Target, a phage tail assembly chaperone from Thalassolituus: MSEETGKKIGLTIGEDELRFNVSLSAYNNCLNSMTESNKVAPSFNFAIATVHPEDKEKLMVWLDQGLATDIAGHLMTEFRPKVQITVKA

Starting antibody Fv: VH: EVQLLESGGGLVQPGGSLRLSCAASGFIDSFAFMAWVRQAPGKGLEWVSRIYSDDGSTHYADSVKGRFTISRDNSKNTLYLQMNSLRAEDTAVYYCAGQRDDDDDDYSYGSLGYFDHWGQGTLVTVSS VL: DIQMTQSPSSLSASVGDRVTITCRASQSIYNLLAWYQQKPGKAPKLLIYKATSLQTGVPSRFSGSGSGTEFSLTISGLQPDDFATYYCQQSRTHLWTFGQGTKVEIK

This is the structural model for those sequences.
Amino acid sequence: MSEETGKKIGLTIGEDELRFNVSLSAYNNCLNSMTESNKVAPSFNFAIATVHPEDKEKLMVWLDQGLATDIAGHLMTEFRPKVQITVKA
Amino acid sequence: EVQLLESGGGLVQPGGSLRLSCAASGFIDSFAFMAWVRQAPGKGLEWVSRIYSDDGSTHYADSVKGRFTISRDNSKNTLYLQMNSLRAEDTAVYYCAGQRDDDDDDYSYGSLGYFDHWGQGTLVTVSS
Amino acid sequence: DIQMTQSPSSLSASVGDRVTITCRASQSIYNLLAWYQQKPGKAPKLLIYKATSLQTGVPSRFSGSGSGTEFSLTISGLQPDDFATYYCQQSRTHLWTFGQGTKVEIK
């Protein structure tokens, strides 16, 4: 039985429900590709690569409206674990 | 390293049925999706059908919708294409193909929709 | 349905030539385009995915460019192994389609 290697993340965008599967590899690729002057293309590629195929056409409608960086940002935030990191005394 | 091997092709009369099989040498569920692509003699490639591993959803080209059924059996590590009501226009080499979900820099459900693995093909001839 | 139209349908070239094959989509497919190479009697082989990404093991003389509706495959320094038929394929919609193919022949 194959084990899933990604984190399943759902987003609601307007009235649309979209499903994503985000792996550490996809997260790191997006982060490593971003620069101060190049954010849209990595965000676009990240969103398309991680979206559920049945939701791809809905995603394209929102990407056409310039939401690539917003969508990538929410996916990256939800991917990160919600744990405290503190310095040991 | 995963190899795909089609079988079940042959000569069949119009209106007949045939079932194609595609055996995978690795785990078939390691593909994000699997598909059938056909090529009529001397012609180009035509996508026929696909099945996604995550939810088993299927899609068909309009030319085969209602006549062909894609399915898979994970316990036998095999993809199938059931072809009914065959027509002369269905004469082609049928390729089994797929996208591996662990072969890409961008891990995904297979939403990018490309074929990085192909079998050798099996010939289906529909002729009276 | 998104129609994919390749140009030219065939071309003749010599070893060492630079060749360019174009693929036009009837509507925007963003970067959801792949290129395949097929030799007679063989299955297709993936060359390029996401319009510009080179598949592992494919020689660097192959490159893809374009987005939206206009795409190109370029072979820089044609080799004897490159005489084949090339296909583009879109995956924007649930109904995947290929171009009609471009045959590259020895001059």
């Amino acid at each position: 039985m194959s084990e899933e290697t990604g984190k399943k993340i759902g987003l609601t965008i307007g009235e649309d429900e979209l499903r994503f599967n985000v792996s550490l590899s996809a997260y790191n690729n997006c982060l490593n590709s971003m620069t101060e002057s190049n954010k849209v293309a990595p965000s676009f590629n990240f969103a398309i690569a991680t979206v559920h195929p049945e939701d791809k056409e809905k995603l394209m409608v929102w990407l056409d409206q310039g939401l690539a960086t917003d969508i990538a940002g929410h996916l990256m935030t939800e991917f990160r674990p919600k744990v405290q990191i503190t310095v040991k005394a | 390293e995963v190899q795909l091997l089609e079988s079940g092709g042959g000569l069949v009369q119009p209106g007949g049925s045939l079932r194609l099989s595609c055996a995978a040498s690795g785990f078939i569920d390691s593909f994000a999706f699997m598909a059938w692509v056909r090529q009529a003699p001397g012609k180009g490639l035509e996508w026929v059908s696909r099945i996604y591993s995550d939810d088993g959803s299927t899609h068909y080209a309009d030319s085969v919708k209602g006549r062909f059924t894609i399915s898979r059996d994970n316990s036998k590590n095999t993809l199938y294409l059931q072809m009914n009501s065959l027509r002369a226009e269905d004469t082609a080499v049928y390729y089994c193909a797929g996208q591996r979900d662990d072969d890409d820099d961008d891990y995904s459900y297979g939403s990018l929709g490309y074929f990085d693995h192909w079998g050798q093909g099996t010939l289906v001839t529909v002729s009276s | 349905d998104i129609q994919m139209t390749q140009s030219p349908s065939s071309l003749s070239a010599s070893v060492g030539d630079r060749v360019t094959i174009t693929c036009r989509a009837s509507q925007s497919i963003y970067n959801l385009l792949a290129w395949y190479q097929q030799k007679p009697g063989k299955a297709p082989k993936l060359l390029i995915y996401k319009a510009t990404s080179l598949q592992t093991g494919v020689p660097s003389r192959f490159s893809g460019s374009g987005s939206g509706t206009e795409f190109s495959l370029t072979i820089s320094g044609l080799q004897p192994d490159d005489f084949a038929t090339y296909y583009c394929q879109q995956s924007r919609t649930h109904l995947w389609t290929f171009g009609q193919g471009t045959k590259v022949e020895i001059k």

The antibody sits on a largely helical site. Its heavy CDR2 and CDR3 loops gather around target V51 to K56, while its light chain reaches target F44, N45, M60 and D64. Antibody residues are marked heavy or light and numbered sequentially along each chain. All the complexes here are computed models, and every binding outcome is a prediction drawn from them.

## Step 1: heavy Y107M

Heavy Y107, in CDR3, only grazes target A49. Does heavy Y107M make the antibody stickier?

Result: No, it is predicted to be about equally sticky, and the starting design remains the current lead. The methionine rests against target E4, apparently trading one minor contact for another.

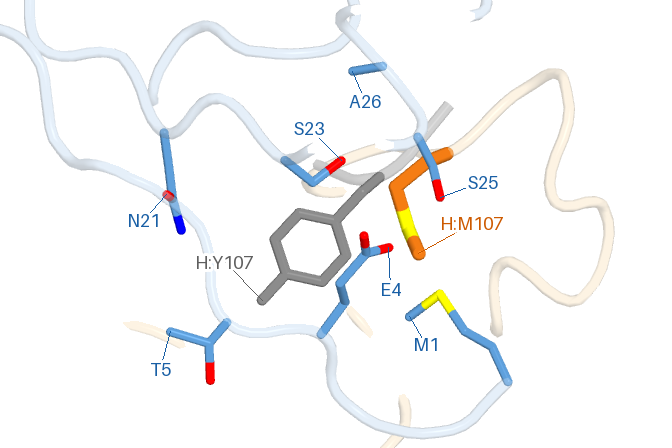
Heavy Y107M, with the old side chain gray, the new one orange, and target residues including E4, N21 and S23 blue. Each close-up shows one of several predicted models, with close polar atoms joined by dashes; some don't hold up in repeat predictions, and the text doesn't count them.

## Step 2: light H94R

Light H94, in CDR3, lies against target E54 and hydrogen-bonds through its backbone to target E57. Should light H94R go into affinity maturation?

Result: Optional; predicted binding seems unaffected, and the change is left out. Arginine forms a salt bridge with target E54, which may simply offset the lost backbone bond.

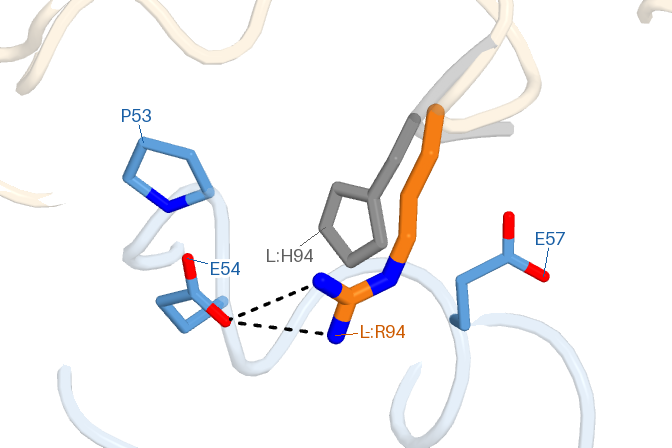
Light H94R beside target P53, E54 and E57.

## Step 3: heavy Y109E

Heavy Y109, in CDR3, nestles among target F20, N21, V51, H52 and P53. How does heavy Y109E affect recognition of the target?

Result: Predicted recognition suffers, so tyrosine stays. The variant cannot be placed reliably, but a charged glutamate is probably a poor substitute for a ring on this partly nonpolar patch.

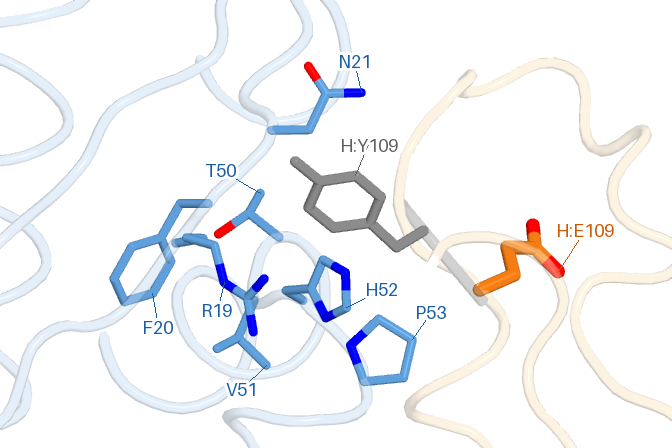
Heavy Y109E with target F20, N21, V51, H52 and P53.

## Step 4: heavy Y107S

Heavy Y107 still makes only glancing contact with target A49. What does heavy Y107S do to complex formation?

Result: Complex formation is predicted to be favoured, and this becomes the current lead. Serine hydrogen-bonds to the backbone of target A49. Heavy S111 also gains bonds to the backbone of target I48 and A49, and heavy D106 meets target A26. A small polar residue may let the loop settle closer than tyrosine or methionine does.

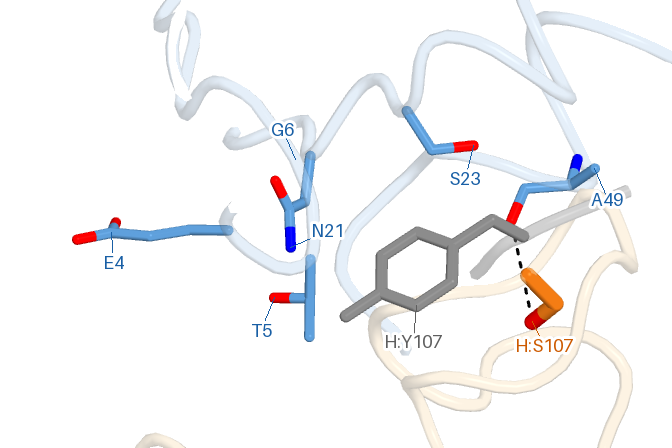
Heavy Y107S near target N21, S23 and A49.

## Step 5: heavy S107V + light S91G

Heavy S107 bonds to the backbone of target A49, while the backbone of light S91, in CDR3, bonds to target K56. What is the net effect of heavy S107V + light S91G?

Result: A net loss in predicted binding, so neither is kept. Glycine preserves the bond to target K56, but valine has no hydroxyl and merely brushes target A49. Heavy CDR3 also loses packing against target A26 and V51. This points toward valine, though the changes are not tested separately.

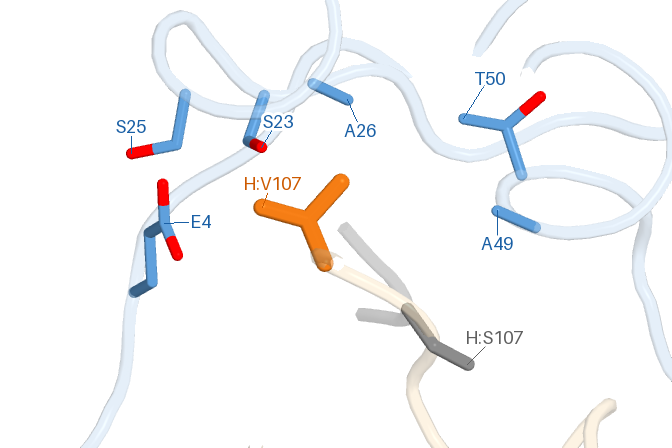
Heavy S107V near target S23, A26 and A49.

## Step 6: heavy Y52R + S111F

Heavy Y52, in CDR2, rests on target P53. Heavy S111 bonds to the backbone of target I48, A49 and V51, and touches target P53 and K56. Does heavy Y52R + S111F gain or lose affinity?

Result: It is predicted to lose a great deal of affinity and is dropped. No dependable arrangement emerges. Phenylalanine may be too bulky so near the target backbone, and arginine may sacrifice ring-to-proline packing; either could be responsible.

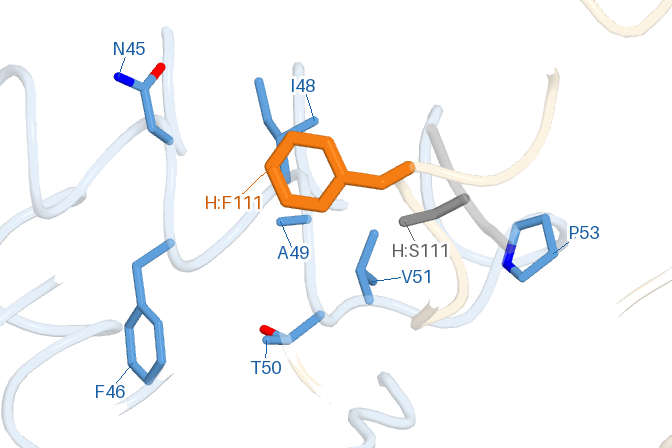
Heavy S111F laid onto the earlier design's pose, with target I48, A49, V51 and P53.

## Step 7: heavy S108D + S111G

Heavy S108 hydrogen-bonds to target N21, and heavy S111 to the backbone of target I48, A49 and V51. Does heavy S108D + S111G make the antibody stickier?

Result: Yes, it is predicted to be stickier, and both changes join the current lead. Aspartate bonds to target S23 and touches target T50. Glycine gives up serine's side-chain bonds but keeps its backbone bond to target K56. Heavy Y109 gains a backbone bond with target A49 and heavy L112 reaches target N45 and I48, although heavy CDR2 loses bonds to target H52 and E54. Glycine's flexibility may let the loop reseat, but this pair alone cannot assign credit.

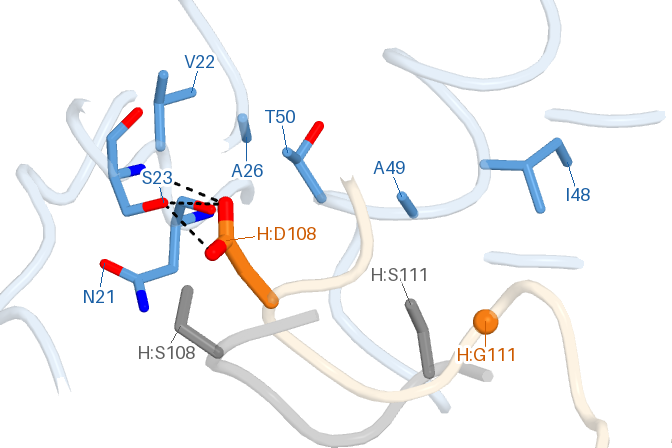
Heavy S108D + S111G with target N21, S23, I48, A49 and T50.

## Step 8: heavy L112W

Heavy L112, in CDR3, now lies against target N45, I48 and A49. Should heavy L112W go into affinity maturation?

Result: Yes; it seems to boost predicted binding and enters the current lead. Tryptophan covers target N45 and I48, and its broad ring plausibly fits this helix face better. Light L32 shifts from target F44 to K56 and M60, heavy S57 regains its bond to target E54, and heavy D108 lets go of target S23.

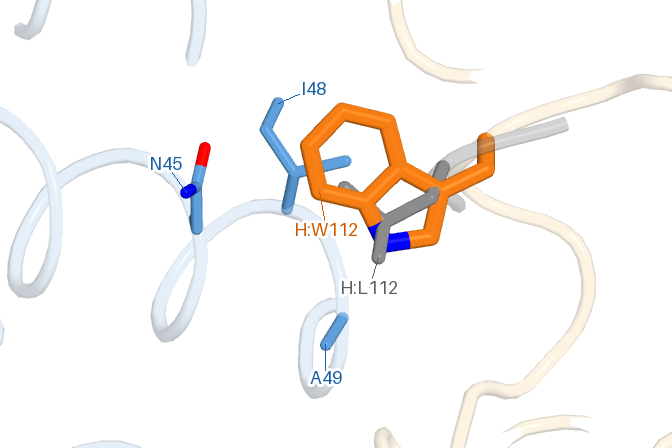
Heavy L112W with target N45, I48 and A49.

## Step 9: heavy D54S

Heavy D54, in CDR2, starts out paired with target K8 but now only skims target H52. How does heavy D54S affect recognition?

Result: Predicted recognition looks essentially the same, and aspartate stays. Serine just reaches target P53, suggesting that this position has become peripheral.

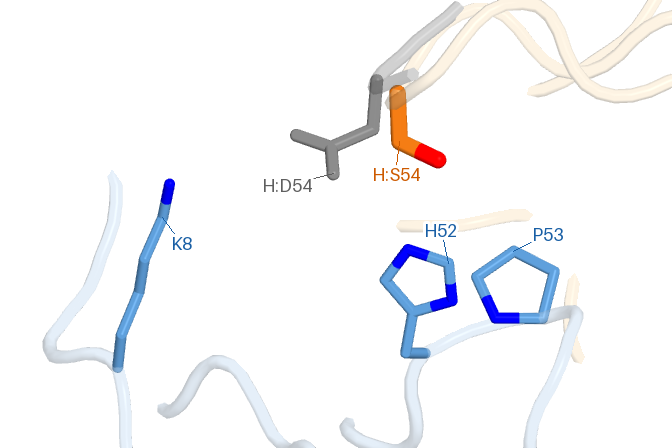
Heavy D54S near target K8, H52 and P53.

## Step 10: heavy Y52G + S57R

In CDR2, heavy Y52 leans on target P53 and heavy S57 hydrogen-bonds to target E54. What does heavy Y52G + S57R do to complex formation?

Result: Complex formation is predicted to be disfavoured, so the current lead stands. Arginine makes a salt bridge with target E54, while glycine has no lasting contact. The new charge pair may not repay the loss of the ring, though neither change is isolated.

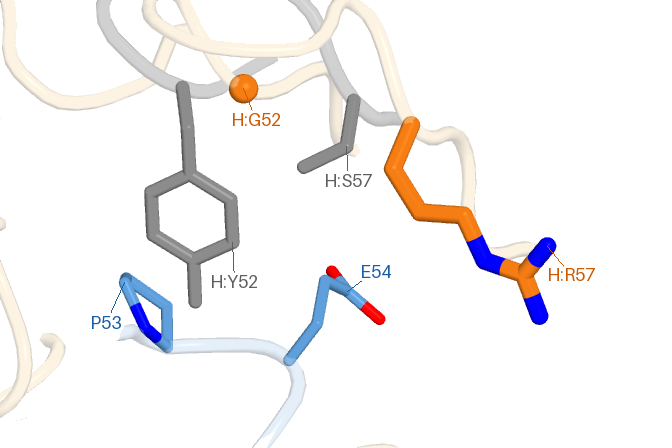
Heavy Y52G + S57R beside target P53 and E54.

## Step 11: heavy D54S + Y114W

Heavy D54 grazes target H52, and heavy Y114, in CDR3, has no consistent target contact. What is the net effect of heavy D54S + Y114W?

Result: No net effect on binding is predicted, and neither is kept. Serine again brushes target P53. Tryptophan does not engage the target either, so its extra surface probably goes unused.

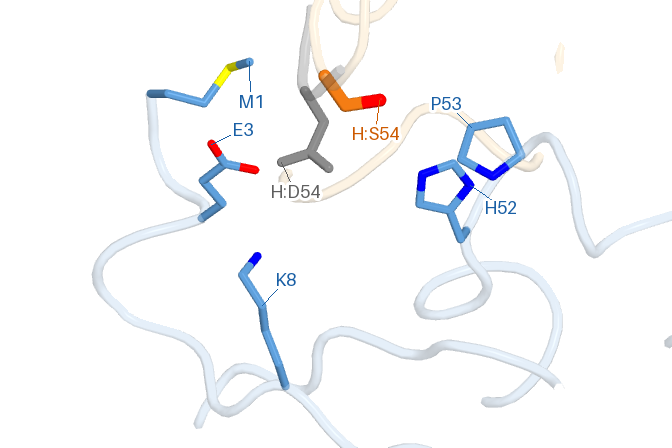
Heavy D54S with target M1, K8, H52 and P53.

## Step 12: heavy Y52S + S107M

Heavy Y52 sits on target P53, while heavy S107 now only lightly touches target S23, S25, A26 and A49. Does heavy Y52S + S107M gain or lose affinity?

Result: It loses predicted affinity and is set aside. The new serine loses hold of target P53, methionine makes only faint contacts, and heavy S57 loses its bond to target E54. The missing ring is again a suspect, as is renewed bulk at heavy 107.

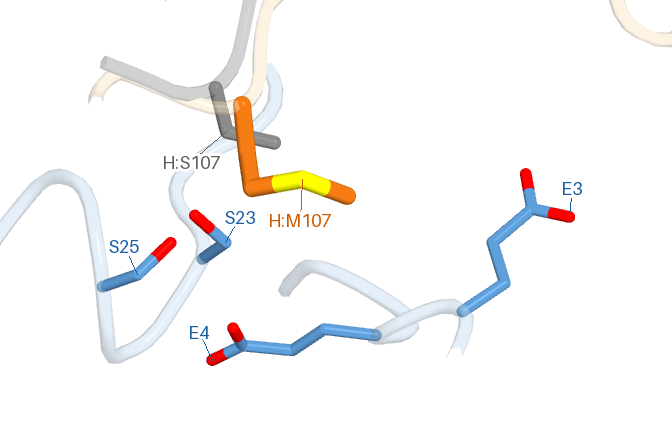
Heavy S107M near target E4, S23 and S25.

## Step 13: heavy D106P + D108N

In CDR3, heavy D106 hydrogen-bonds to target N29, and heavy D108 skims target A49. Does heavy D106P + D108N make the antibody stickier?

Result: No, it is modelled as about equally sticky, and the current lead holds. Proline rests against target S25, and asparagine stays at the fringe of target A49. Neither negative charge appears essential.

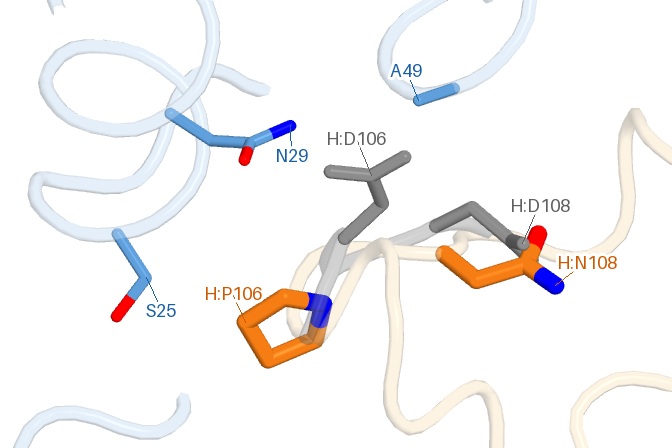
Heavy D106P + D108N with target S25, N29 and A49.

## Step 14: heavy D108S

Heavy D108 has only slight contact with target A49. Should heavy D108S, which restores the starting residue, go into affinity maturation?

Result: Optional; computed binding seems unaffected, so aspartate remains. Serine bonds to the backbone of target A49 without evident benefit. This suggests that heavy S111G drives the gain in step 7, although heavy L112W has since altered the surroundings.

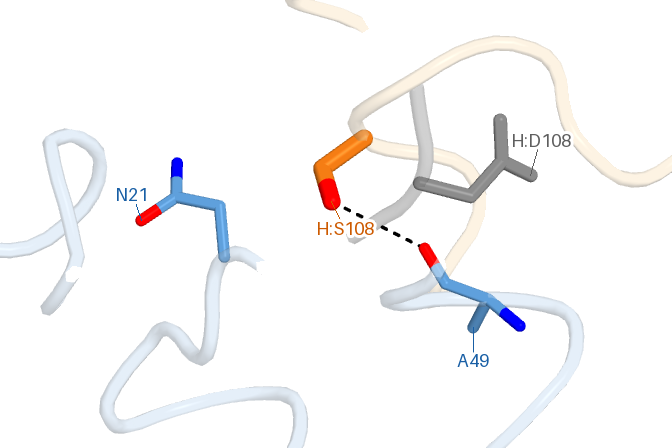
Heavy D108S near target N21 and A49.

## Step 15: heavy S30T

Heavy S30, in CDR1, makes no lasting contact with the target. How does heavy S30T affect recognition?

Result: Recognition looks essentially the same in the prediction, and serine stays. Threonine is equally uninvolved, which probably explains why its added methyl group matters so little.

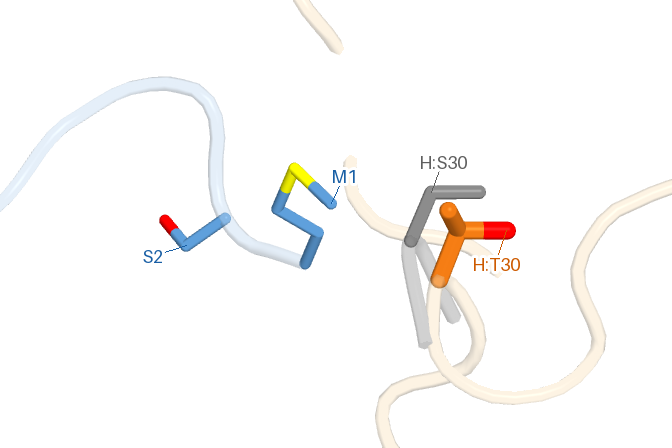
Heavy S30T with target M1 and S2.

## Step 16: light Y30I + R92I

Light Y30, in CDR1, lies against target F44 and M60 and hydrogen-bonds to target D64. Light R92, in CDR3, also touches target M60 and forms a salt bridge with target D64. What does light Y30I + R92I do to complex formation?

Result: Complex formation is predicted to be strongly disfavoured, and the pair is rejected. The variant's placement is uncertain. Isoleucine offers neither a hydroxyl nor a charge, so target D64 presumably loses its partners.

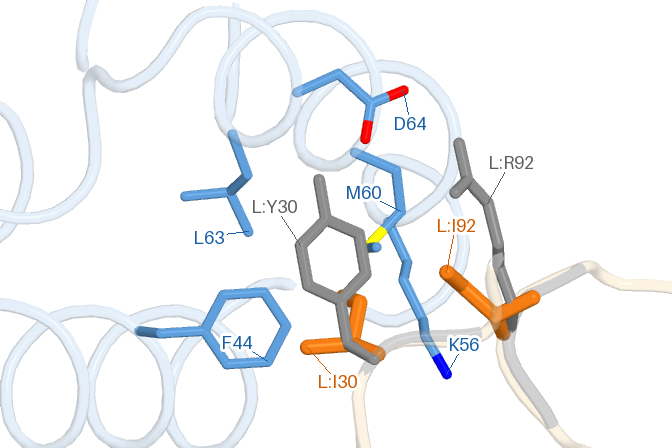
Light Y30I + R92I laid onto the earlier design's pose, with target F44, M60 and D64.

## Step 17: light T93L

Light T93, in CDR3, just brushes target E57. What is the net effect of light T93L?

Result: A net loss in predicted binding, so threonine stays. Leucine makes the same faint contact, leaving the loss unexplained.

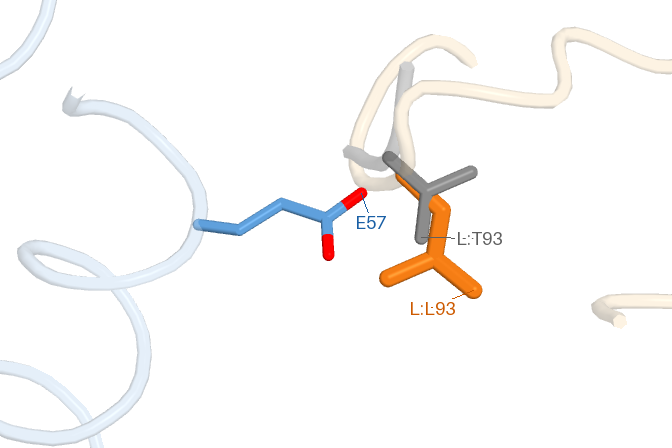
Light T93L beside target E57.

## Step 18: light R92H

Light R92 lies along target M60 and pairs its charge with target D64. Does light R92H gain or lose affinity?

Result: Predicted affinity falls sharply, and arginine stays. No trustworthy binding geometry is found. Histidine is shorter and mostly uncharged, so it probably cannot sustain the salt bridge. Replacing this arginine could therefore also explain much of the loss in step 16.

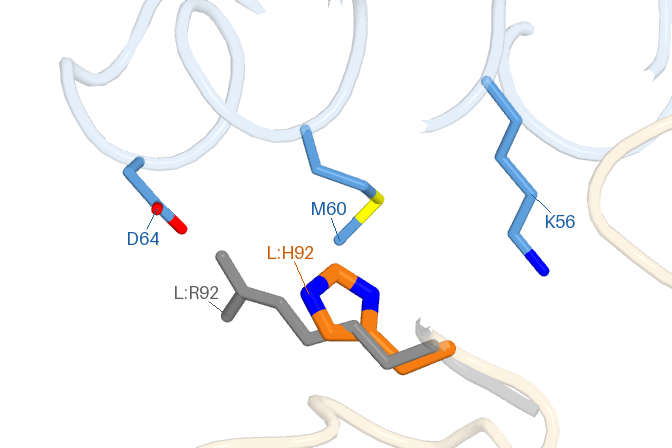
Light R92H laid onto the earlier design's pose, with target K56, M60 and D64.

## The final design

The best design is the lead from step 8, carrying heavy Y107S + S108D + S111G + L112W. It is predicted to bind far better than the starting antibody, and its interface is modelled with confidence.

Final sequence: VH: EVQLLESGGGLVQPGGSLRLSCAASGFIDSFAFMAWVRQAPGKGLEWVSRIYSDDGSTHYADSVKGRFTISRDNSKNTLYLQMNSLRAEDTAVYYCAGQRDDDDDDSDYGGWGYFDHWGQGTLVTVSS VL: DIQMTQSPSSLSASVGDRVTITCRASQSIYNLLAWYQQKPGKAPKLLIYKATSLQTGVPSRFSGSGSGTEFSLTISGLQPDDFATYYCQQSRTHLWTFGQGTKVEIK

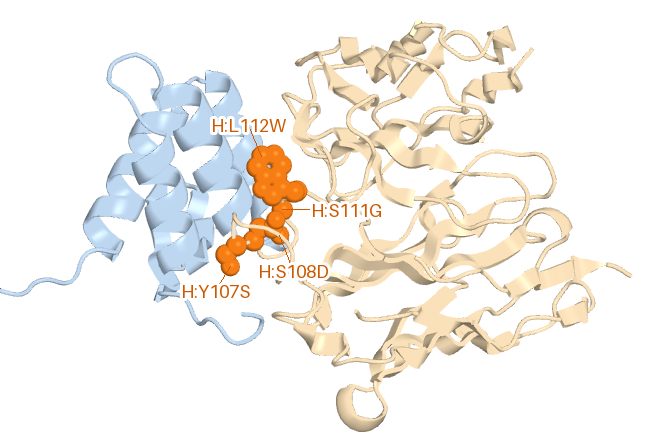
The final complex, with the target pale blue, the antibody pale orange and the changed side chains as orange spheres.

## What this target wants

The predictions favour a heavy CDR3 that fits closely against target N45 to A49, with a small polar serine at heavy 107, glycine at heavy 111 and a broad tryptophan at heavy 112. They also favour rings around target P53: heavy Y109, and probably heavy Y52, which is only ever replaced alongside another change. Nearby, heavy D55, S57 and H59 supply hydrogen bonds to target H52 and E54.

On the light chain, they favour the long, positive R92 across target M60 and D64. Light Y30 shares that patch and is prudent to keep, though its own contribution is not isolated. Light 93 prefers threonine to leucine.

Heavy 30, 54, 106, 108 and 114 and light 94 tolerate the changes tried, with no predicted gain. The predictions argue against replacing light R92 or putting an acid at heavy 109 and, less certainly, against adding bulk at heavy 107 or 111 or giving up the heavy Y52 ring, even with a new salt bridge to target E54.